# Antibody Fv mutations against small ubiquitin-related modifier 1

Target, small ubiquitin-related modifier 1: MSANQEEDKKPGDGGAHINLKVKGQDGNEVFFRIKRSTQLKKLMNAYCDRQSVDMNSIAFLFDGRRLRAEQTPDELDMEDGDEIDAMLHQTGGSGGGATA

Starting Fv, numbered sequentially along each chain: VH: EVQLQESGPSLVKPSQTLSLTCSVTGDSSGHGRASWIRKFPGNKLEYMGYIGRRGRTYYHPSLKSRISITRDTSKNQHYLQLSSVTTEDTATYYCANRSLDYWGEGTLVTVSA VL: DIVLTQSPATLSVTPGDSVSLSCRASQSVIFLLHWYQQKSHESPRLLIKYAKILMSGIPSRFSGSGSGTDFTLSINSVETEDFGMYFCQQLQEEPPTFGGGTKLEIK

Predicted complex (target, then binder):
């Protein structure tokens, strides 16, 4: 899994790892293990690469609010097991679009 | 099912602090997270701020110097304080969950001398 | 902040009429737009999330369309229970902002 090993902050920086679930509109779930201090762009890029979609075609949401790539789990008050929704911008273009 | 109920004084004098409580029932997994919204006369809605799962707060920039959102998770309650109120703070105040899909009944607060 | 402009401000109709309510954003919100209904002395109720997704328990006569900057809430064959205020709300950026509302009232 592309999310198994994080290159970001080392444990010695005081950052803890948490597991986050990214849920697509089709109900498919992808799990990532990430440090609380790591920018979410790494998770977003990994998700987009895995789904073969453009970063600009997806909105990632936590608690009904849009995530920004430069934000970290820590500044968003995320905890282990929290869910991120991945919503495609384009409807009907990839067979699983936002119309669902 | 989440249920939210606002409570507090309905009349506050100018320059005082408006203090409201939001009591949450029906969803223990949502403890510690709440939004506050107000509706002015004339139906304008303003998002005031929220408190997150670990206690971090966000405040609307226009209110940042006067607003405090706190909580007591053991009581399933969230608190709004708005200091130095004026008549322009007269509004119906709502608490809601963070995603804004469940709102309380709202409580009208009138600021009048 | 993203400004949402709703039109018309008031819409007077007879039950059975079909109506469309407009919400225009000052910049693109892509599809991150919600519609709420608020009846007199009640709290807002979420009708449609993400521009087009009808919430559970909301009658199918309600629908949403649009993307980018122009959004529409449609009600097919208005019923007497539908009269009240309708607000749009964006989630594209902080802070969430709301439109000024459209009042749907009986003619």
């Amino acid at each position: 899994m592309s999310a198994n090993q994080e290159e970001d902050k080392k444990p010695g920086d005081g950052g803890a790892h948490i597991n986050l679930k990214v849920k697509g509109q089709d109900g498919n779930e992808v799990f990532f293990r990430i440090k609380r201090s790591t920018q979410l762009k790494k998770l977003m890029n990994a998700y987009c690469d895995r789904q073969s979609v453009d970063m600009n075609s997806i909105a990632f949401l936590f608690d009904g609010r849009r995530l920004r790539a430069e934000q970290t789990p820590d500044e968003l008050d995320m905890e282990d097991g929290d869910e991120i929704d991945a919503m495609l911008h384009q409807t009907g273009g990839s067979g699983g679009g936002a119309t669902a | 099912e989440v249920q939210l109920q606002e409570s507090g004084p309905s009349l506050v004098k100018p320059s005082q602090t408006l203090s409201l409580t939001c009591s949450v029932t029906g969803d223990s997994s949502g403890h510690g997270r709440a939004s506050w919204i107000r509706k002015f006369p004339g139906n304008k809605l303003e998002y005031m701020g929220y408190i997150g799962r670990r206690g971090r707060t966000y405040y609307h920039p226009s209110l940042k110097s006067r607003i405090s959102i706190t909580r007591d998770t053991s009581k399933n309650q969230h608190y709004l304080q708005l200091s130095s109120v004026t008549t322009e703070d007269t509004a119906t105040y709502y608490c809601a969950n963070r995603s804004l899909d469940y709102w309380g009944e709202g409580t009208l607060v009138t600021v009048s001398a | 902040d993203i400004v949402l402009t709703q039109s018309p401000a008031t819409l007077s109709v007879t039950p059975g009429d079909s109506v469309s309510l407009s919400c225009r954003a000052s910049q693109s919100v892509i599809f991150l737009l919600h519609w709420y209904q608020q009846k007199s002395h009640e709290s807002p109720r979420l009708l449609i999330k993400y521009a087009k997704i009808l919430m559970s328990g909301i009658p199918s006569r309600f629908s949403g369309s649009g993307s980018g900057t122009d959004f529409t809430l449609s009600i097919n064959s208005v019923e007497t229970e539908d009269f009240g205020m309708y607000f749009c709300q964006q989630l594209q950026e902080e802070p969430p902002t709301f439109g000024g509302g459209t009042k749907l009232e009986i003619k």

Every structure and binding outcome described here is a computational prediction, not a measurement.

## Round 1: L:phenylalanine 31 to tyrosine, L:leucine 32 to phenylalanine, L:tyrosine 50 to glutamate

In the starting design, our first lead, L:Phe31 of CDR-L1 rests on the target's Ala59, Met87, Leu88 and His89 (H: and L: mark the binder's heavy and light chains; target residues have no prefix). L:Leu32 contacts Ala59, Leu61 and Arg66, and L:Tyr50 of CDR-L2 covers Leu61 and Met87.

Against the lead, the mutant is predicted to be far worse. It yields no reliable pose. Adding a hydroxyl, bulk and a charge over largely hydrophobic strands may disrupt packing, but no single mutation can be blamed.

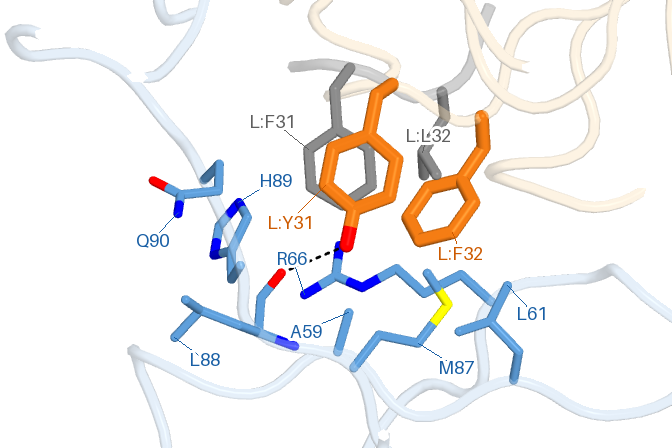
L:Phe31 to tyrosine and L:Leu32 to phenylalanine near Ala59, Leu61 and Met87, with old side chains gray, new ones orange and target residues blue. These views use one predicted model apiece and draw its polar contacts as dashes; the discussion ignores those that don't recur across predictions.

## Round 2: L:phenylalanine 31 to aspartate

This time only the ring lying on Ala59, Met87, Leu88 and His89 is replaced.

Aspartate makes predicted binding weaker. Again the complex cannot be placed with confidence. A carboxylate is costly to strip of water, and this mostly nonpolar patch probably offers little in return.

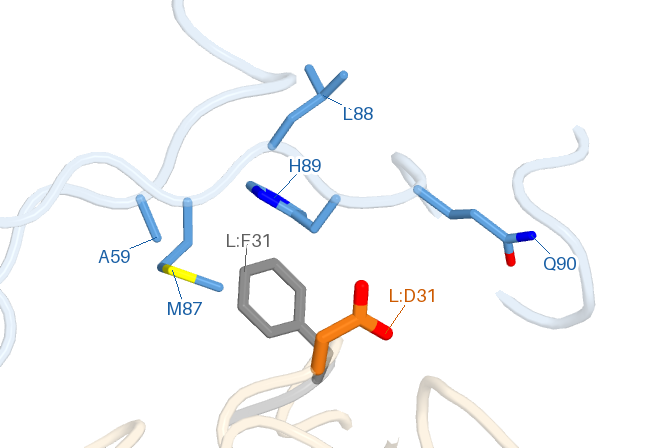
L:Phe31 to aspartate beside Ala59, Met87, Leu88 and His89.

## Round 3: L:leucine 91 to glycine

L:Leu91, in CDR-L3, only grazes Gly64 and Arg66 in a target loop.

The substitution outperforms the current lead in the prediction and is carried forward. L:Gly91 forms a backbone-to-backbone hydrogen bond with Arg66. New contacts join H:Ser99 to Asp63, L:Ile30 to Arg66 and L:Phe31 to Leu61, while L:Phe31 leaves Leu88 and L:Leu32 leaves Ala59. Removing the side chain plausibly lets the two backbones approach.

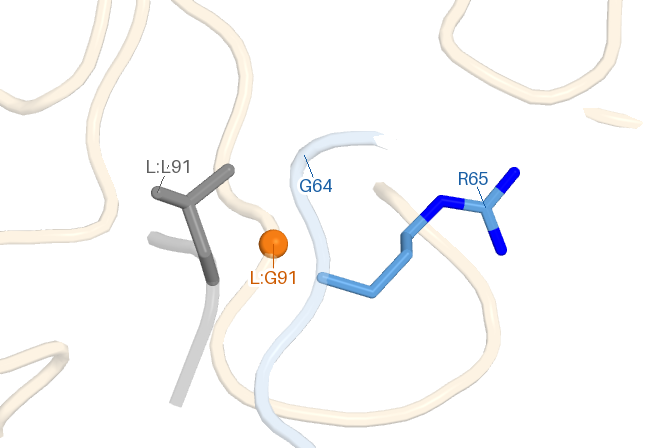
L:Leu91 to glycine beside Gly64 and Arg65.

## Round 4: H:arginine 98 to lysine, H:leucine 100 to aspartate, L:phenylalanine 31 to leucine

H:Arg98 of CDR-H3 packs against Asp63 and Arg65, with a salt bridge to the first and a backbone hydrogen bond to the second, despite their like charges. H:Leu100 skims Arg65. L:Phe31 now covers Ala59, Leu61, Met87 and His89.

With these mutations, modelled binding suffers badly. The pose shifts, H:Lys98 and H:Asp100 hardly reach Asp63 and Arg65 respectively, and L:Leu31 retains only Met87. L:Tyr50 gains a hydrogen bond to the Gly64 backbone. Losing the arginine's network is a plausible cause, though not an isolated one.

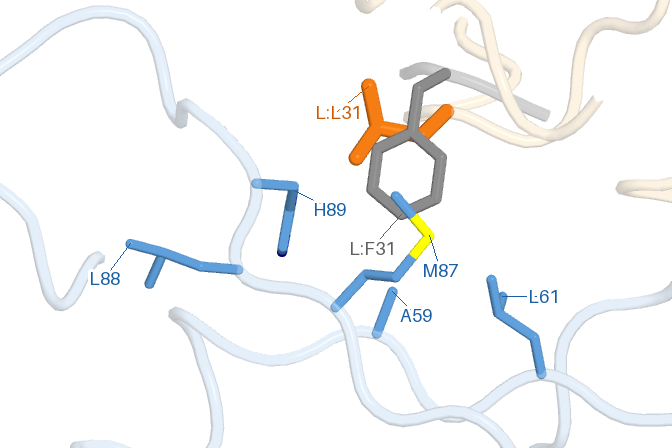
L:Phe31 to leucine near Ala59, Leu61, Met87 and His89.

## Round 5: L:isoleucine 30 to threonine

L:Ile30, in CDR-L1, lies against Arg66 and His89.

For the threonine variant, binding is expected to decrease relative to the current lead. L:Thr30 loses His89 and only brushes Arg66. With these neighbours, the smaller, more polar side chain seems to give up packing without compensation.

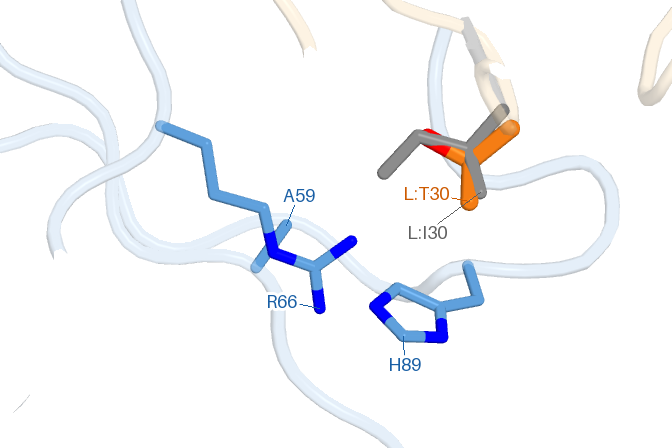
L:Ile30 to threonine near Arg66 and His89.

## Round 6: L:glutamate 94 to aspartate

L:Glu94 of CDR-L3 forms a salt bridge with Arg65.

Aspartate versus the current lead: predicted worse. The salt bridge survives, but H:Arg98 loses its packing and backbone hydrogen bond with Arg65. The shorter acid may hold Arg65 in a position less suited to the heavy chain.

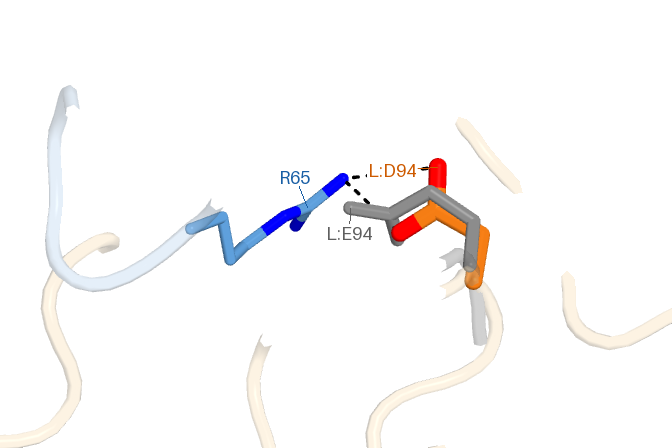
L:Glu94 to aspartate beside Arg65.

## Round 7: L:phenylalanine 31 to isoleucine

The L:Phe31 ring spans Ala59, Leu61, Met87 and His89.

Isoleucine makes predicted binding about the same, and phenylalanine stays. L:Ile31 contacts only Met87, while L:Tyr50 gains a hydrogen bond to the Gly64 backbone, perhaps offsetting the loss. Read alongside aspartate, this suggests that nonpolar character matters more here than aromaticity.

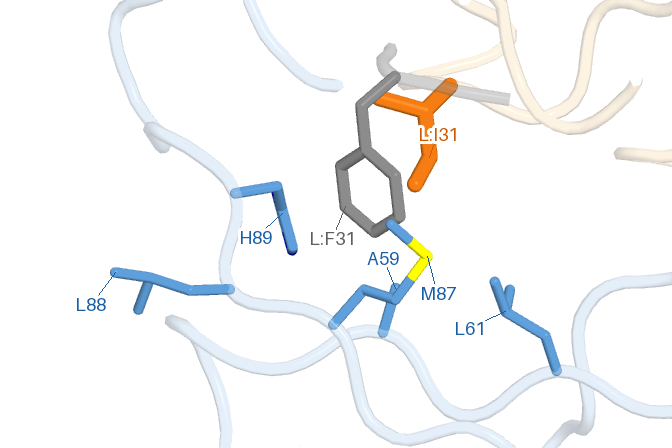
L:Phe31 to isoleucine near Ala59, Leu61, Met87 and His89.

## Round 8: H:arginine 53 to histidine

H:Arg53 of CDR-H2 lies along the acidic loop residues Asp77 and Glu79, with a backbone hydrogen bond to Asp77.

The substitution roughly matches the current lead in the prediction and is not kept. H:His53 preserves the hydrogen bond and the Glu79 contact. Arginine makes no salt bridge in this lead, which may explain why its charge is dispensable.

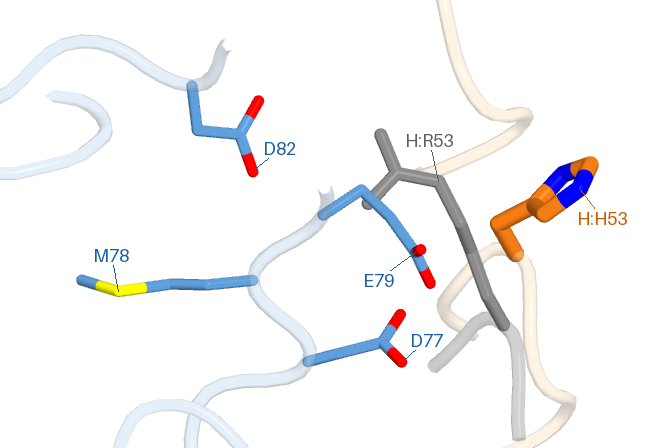
H:Arg53 to histidine near Asp77, Glu79 and Asp82.

## Round 9: H:serine 99 to alanine

H:Ser99, in CDR-H3, sits against Asp63.

With alanine, modelled binding improves, and this becomes the current lead. H:Ala99 makes the same contact, so the contacts do not explain the gain. Possibly it helps to remove a hydroxyl that was not hydrogen-bonding to the target.

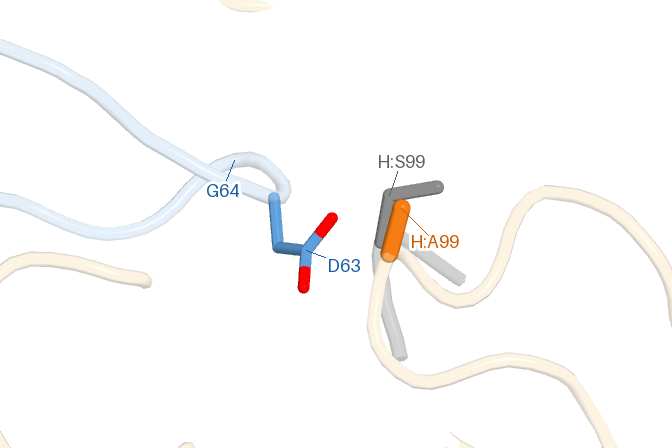
H:Ser99 to alanine beside Asp63 and Gly64.

## Round 10: H:tyrosine 50 to arginine, H:arginine 98 to tyrosine, L:phenylalanine 31 to leucine

H:Tyr50 of CDR-H2 lightly touches Glu75 in a target helix. H:Arg98 engages Asp63 and Arg65, and L:Phe31 covers Ala59, Leu61, Met87 and His89.

For this variant, binding is expected to fall far below the current lead. H:Arg50 brings positive charge against Arg65, H:Tyr98 keeps only packing on Asp63, and L:Leu31 keeps only His89. L:Pro96 loses Arg65, though L:Tyr50 and L:Gln92 gain hydrogen bonds to Gly64 and Arg68. Repulsion and the lost salt bridge may both contribute. Round 4 also alters both H:Arg98 and L:Phe31, so their effects remain entangled.

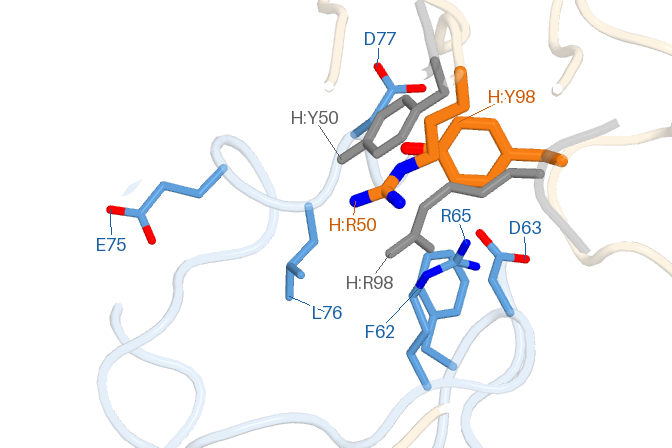
H:Arg98 to tyrosine and H:Tyr50 to arginine near Asp63, Arg65 and Glu75.

## Round 11: L:glutamate 94 to phenylalanine

L:Glu94 supplies the countercharge to Arg65.

Phenylalanine versus the current lead: predicted far worse. The ring scarcely meets Arg65, and both H:Arg98 and L:Leu32 lose their hold on that residue. H:Tyr58 gains a hydrogen bond to the Glu75 backbone. Together with round 6, this suggests that glutamate's charge and reach both help position Arg65 for its other partners.

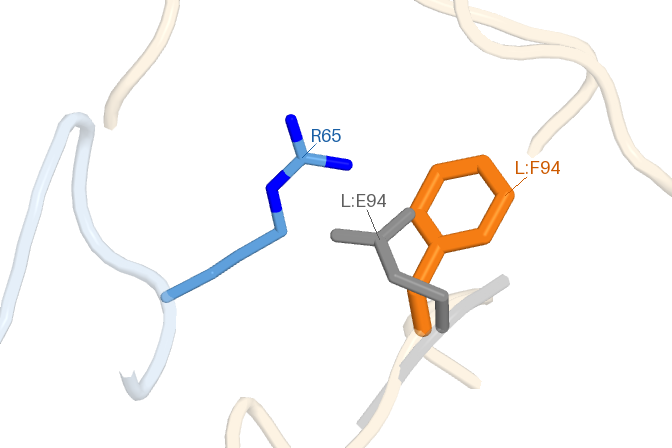
L:Glu94 to phenylalanine beside Arg65.

## Round 12: L:isoleucine 30 to threonine, L:leucine 32 to valine, L:proline 96 to valine

L:Ile30 contacts Arg66 and His89, L:Leu32 contacts Leu61, Arg65 and Arg66, and L:Pro96 of CDR-L3 rests against Arg65.

The three mutations make predicted binding stronger, and all enter the current lead. Both valines preserve their predecessors' contacts, while L:Thr30 touches its partners only lightly. Across the interface, H:Arg53 gains salt bridges to Asp77 and Asp82 and a hydrogen bond to the Asp77 backbone. The reshaped light chain may let the heavy chain seat better. Threonine alone is unfavorable in round 5, so the valines may compensate for it or change its surroundings; neither is tested alone.

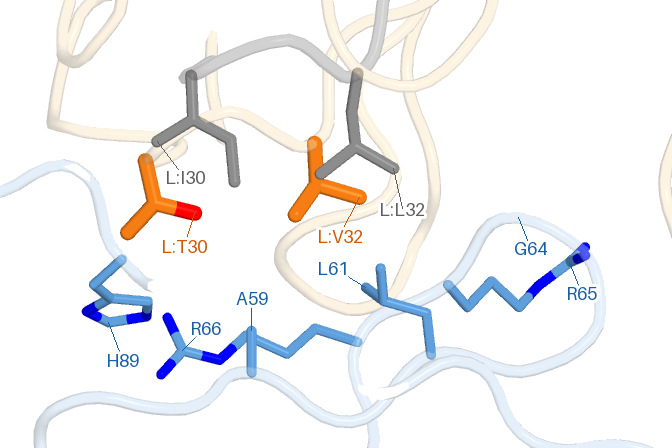
L:Leu32 to valine and L:Ile30 to threonine near Leu61, Arg65, Arg66 and His89.

## Round 13: H:glycine 30 to threonine

H:Gly30, in CDR-H1, has no persistent contact with the target.

The substitution is computed to be about level with the current lead and is set aside. H:Thr30 also stays clear of the target. The pose shifts and H:Arg53 loses its salt bridge and a hydrogen bond to Asp77, so those links may not be essential.

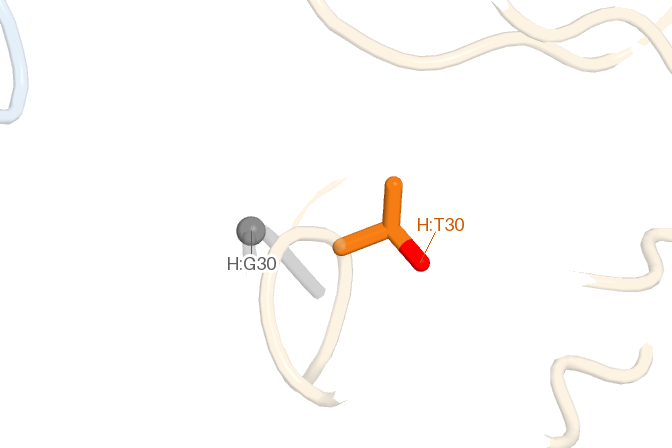
H:Gly30 to threonine, with the old binder laid onto the new pose and no target residue close enough to draw.

## Round 14: H:glycine 52 to threonine

H:Gly52 of CDR-H2 makes only glancing contact with Asp77.

With threonine, modelled binding is essentially unaffected, and glycine stays. H:Thr52 packs against Asp77 and hydrogen-bonds to it, but H:Arg53 loses its bonds to that residue and pairs with Glu79. H:Arg33 gains Phe62 packing and an Asp82 salt bridge. The acidic patch appears to trade partners with no net benefit.

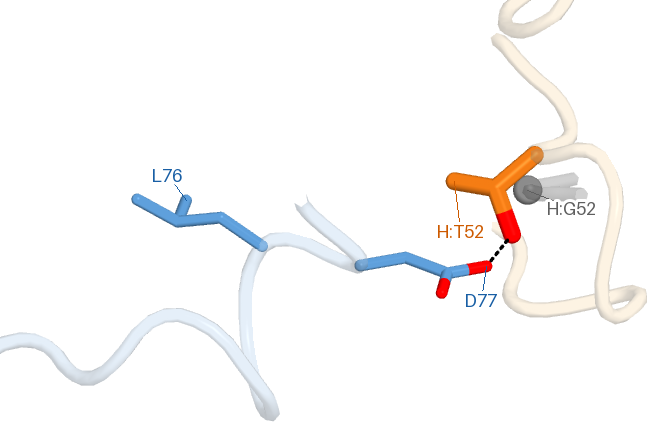
H:Gly52 to threonine beside Leu76 and Asp77.

## Round 15: L:valine 96 to tryptophan

L:Val96 lies against Arg65.

For the tryptophan variant, binding is expected to decrease relative to the current lead. L:Trp96 still contacts Arg65, but H:Arg33 loses its Asp63 salt bridge and H:Arg53 loses a salt bridge and hydrogen bond to Asp77. H:Arg33 and H:Arg98 gain hydrogen bonds to the backbones of Asp77 and Leu76, respectively. The bulky indole probably disturbs the heavy chain's fit where compact proline or valine does not.

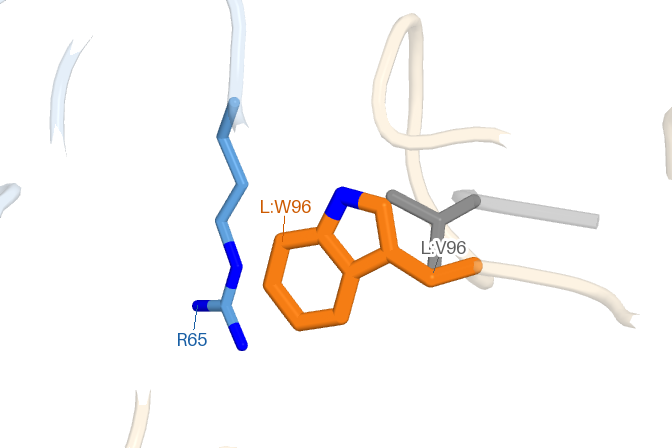
L:Val96 to tryptophan beside Arg65.

## Round 16: L:isoleucine 53 to valine

L:Ile53, in CDR-L2, leans on Met87.

Valine versus the current lead: predicted about equivalent, and not adopted. One carbon shorter, L:Val53 hardly reaches Met87. The contact is probably peripheral, since L:Phe31 and L:Tyr50 also cover that methionine.

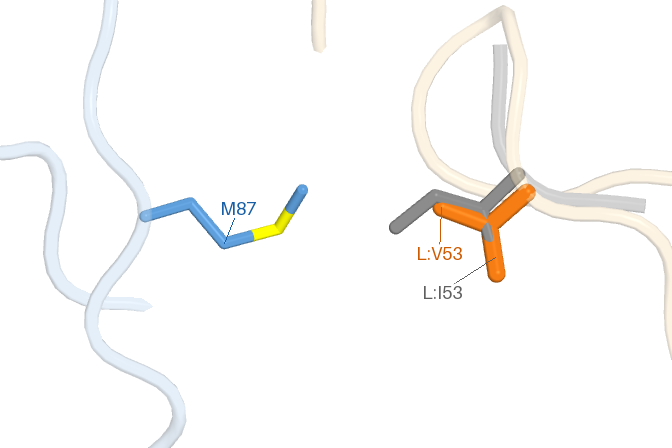
L:Ile53 to valine beside Met87.

## Round 17: H:aspartate 101 to glutamate, L:valine 29 to isoleucine, L:glutamine 92 to aspartate

H:Asp101 of CDR-H3 and L:Val29 of CDR-L1 make no lasting target contact, and L:Gln92 of CDR-L3 just brushes Arg66.

Together the mutations make predicted binding about the same, and none is kept. H:Glu101 and L:Ile29 remain out of contact. L:Asp92 forms salt bridges with Arg66 and Arg68 and a backbone hydrogen bond with Arg68. Desolvation may cancel their benefit, or the accompanying mutations may mask it.

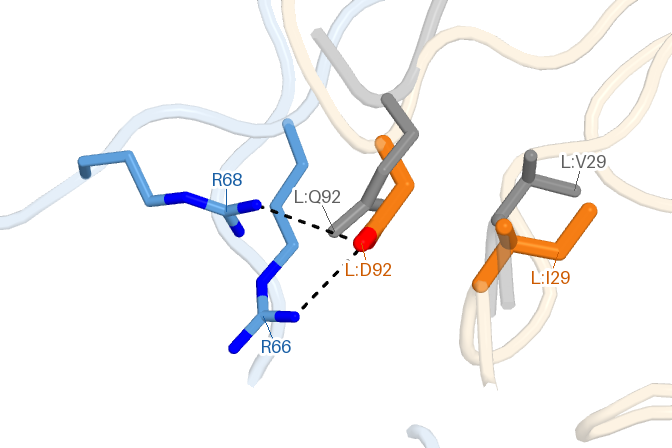
L:Gln92 to aspartate and L:Val29 to isoleucine, with Arg66 and Arg68.

## The final design

The best design is the round 12 lead, carrying H:Ala99, L:Thr30, L:Val32, L:Gly91 and L:Val96. It is predicted to bind far better than the starting Fv, with a confidently modelled interface.

Final sequence: VH: EVQLQESGPSLVKPSQTLSLTCSVTGDSSGHGRASWIRKFPGNKLEYMGYIGRRGRTYYHPSLKSRISITRDTSKNQHYLQLSSVTTEDTATYYCANRALDYWGEGTLVTVSA VL: DIVLTQSPATLSVTPGDSVSLSCRASQSVTFVLHWYQQKSHESPRLLIKYAKILMSGIPSRFSGSGSGTDFTLSINSVETEDFGMYFCQQGQEEPVTFGGGTKLEIK

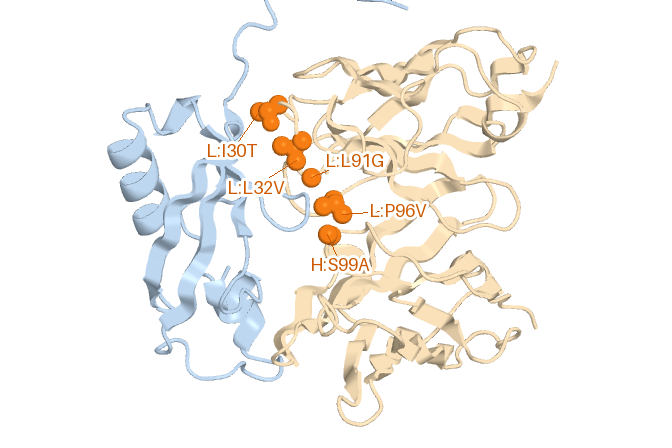
The final complex, with the target pale blue, the binder pale orange and side chains that differ from the start as orange spheres.

## What this target wants

The predictions favor a close fit around the Asp63 to Arg66 loop. Arg65 is best served by glutamate at L:94 and a compact nonpolar side chain at L:96, with H:Tyr47 adding a hydrogen bond. Glycine at L:91 allows backbone pairing with Arg66. Asp63 takes salt bridges from H:Arg33 and H:Arg98, and alanine is preferred to serine at H:99.

On the strands bearing Ala59, Leu61 and Met87, the models favor hydrophobic cover: phenylalanine or isoleucine at L:31, supported by L:Val32 and L:Tyr50. The acidic Asp77, Glu79 and Asp82 face H:Arg53 and H:Arg54, although that region appears tolerant of rearrangement.

The predictions disfavor aspartate at L:31, a shorter acid or an aromatic ring at L:94, and tryptophan at L:96. Threonine at L:30 is supported only in the company of the two valines. Replacing H:Arg98 looks risky, though it is only tried alongside other mutations. Extra hydrogen bonds and salt bridges do not by themselves improve predicted binding, especially when they displace existing ones.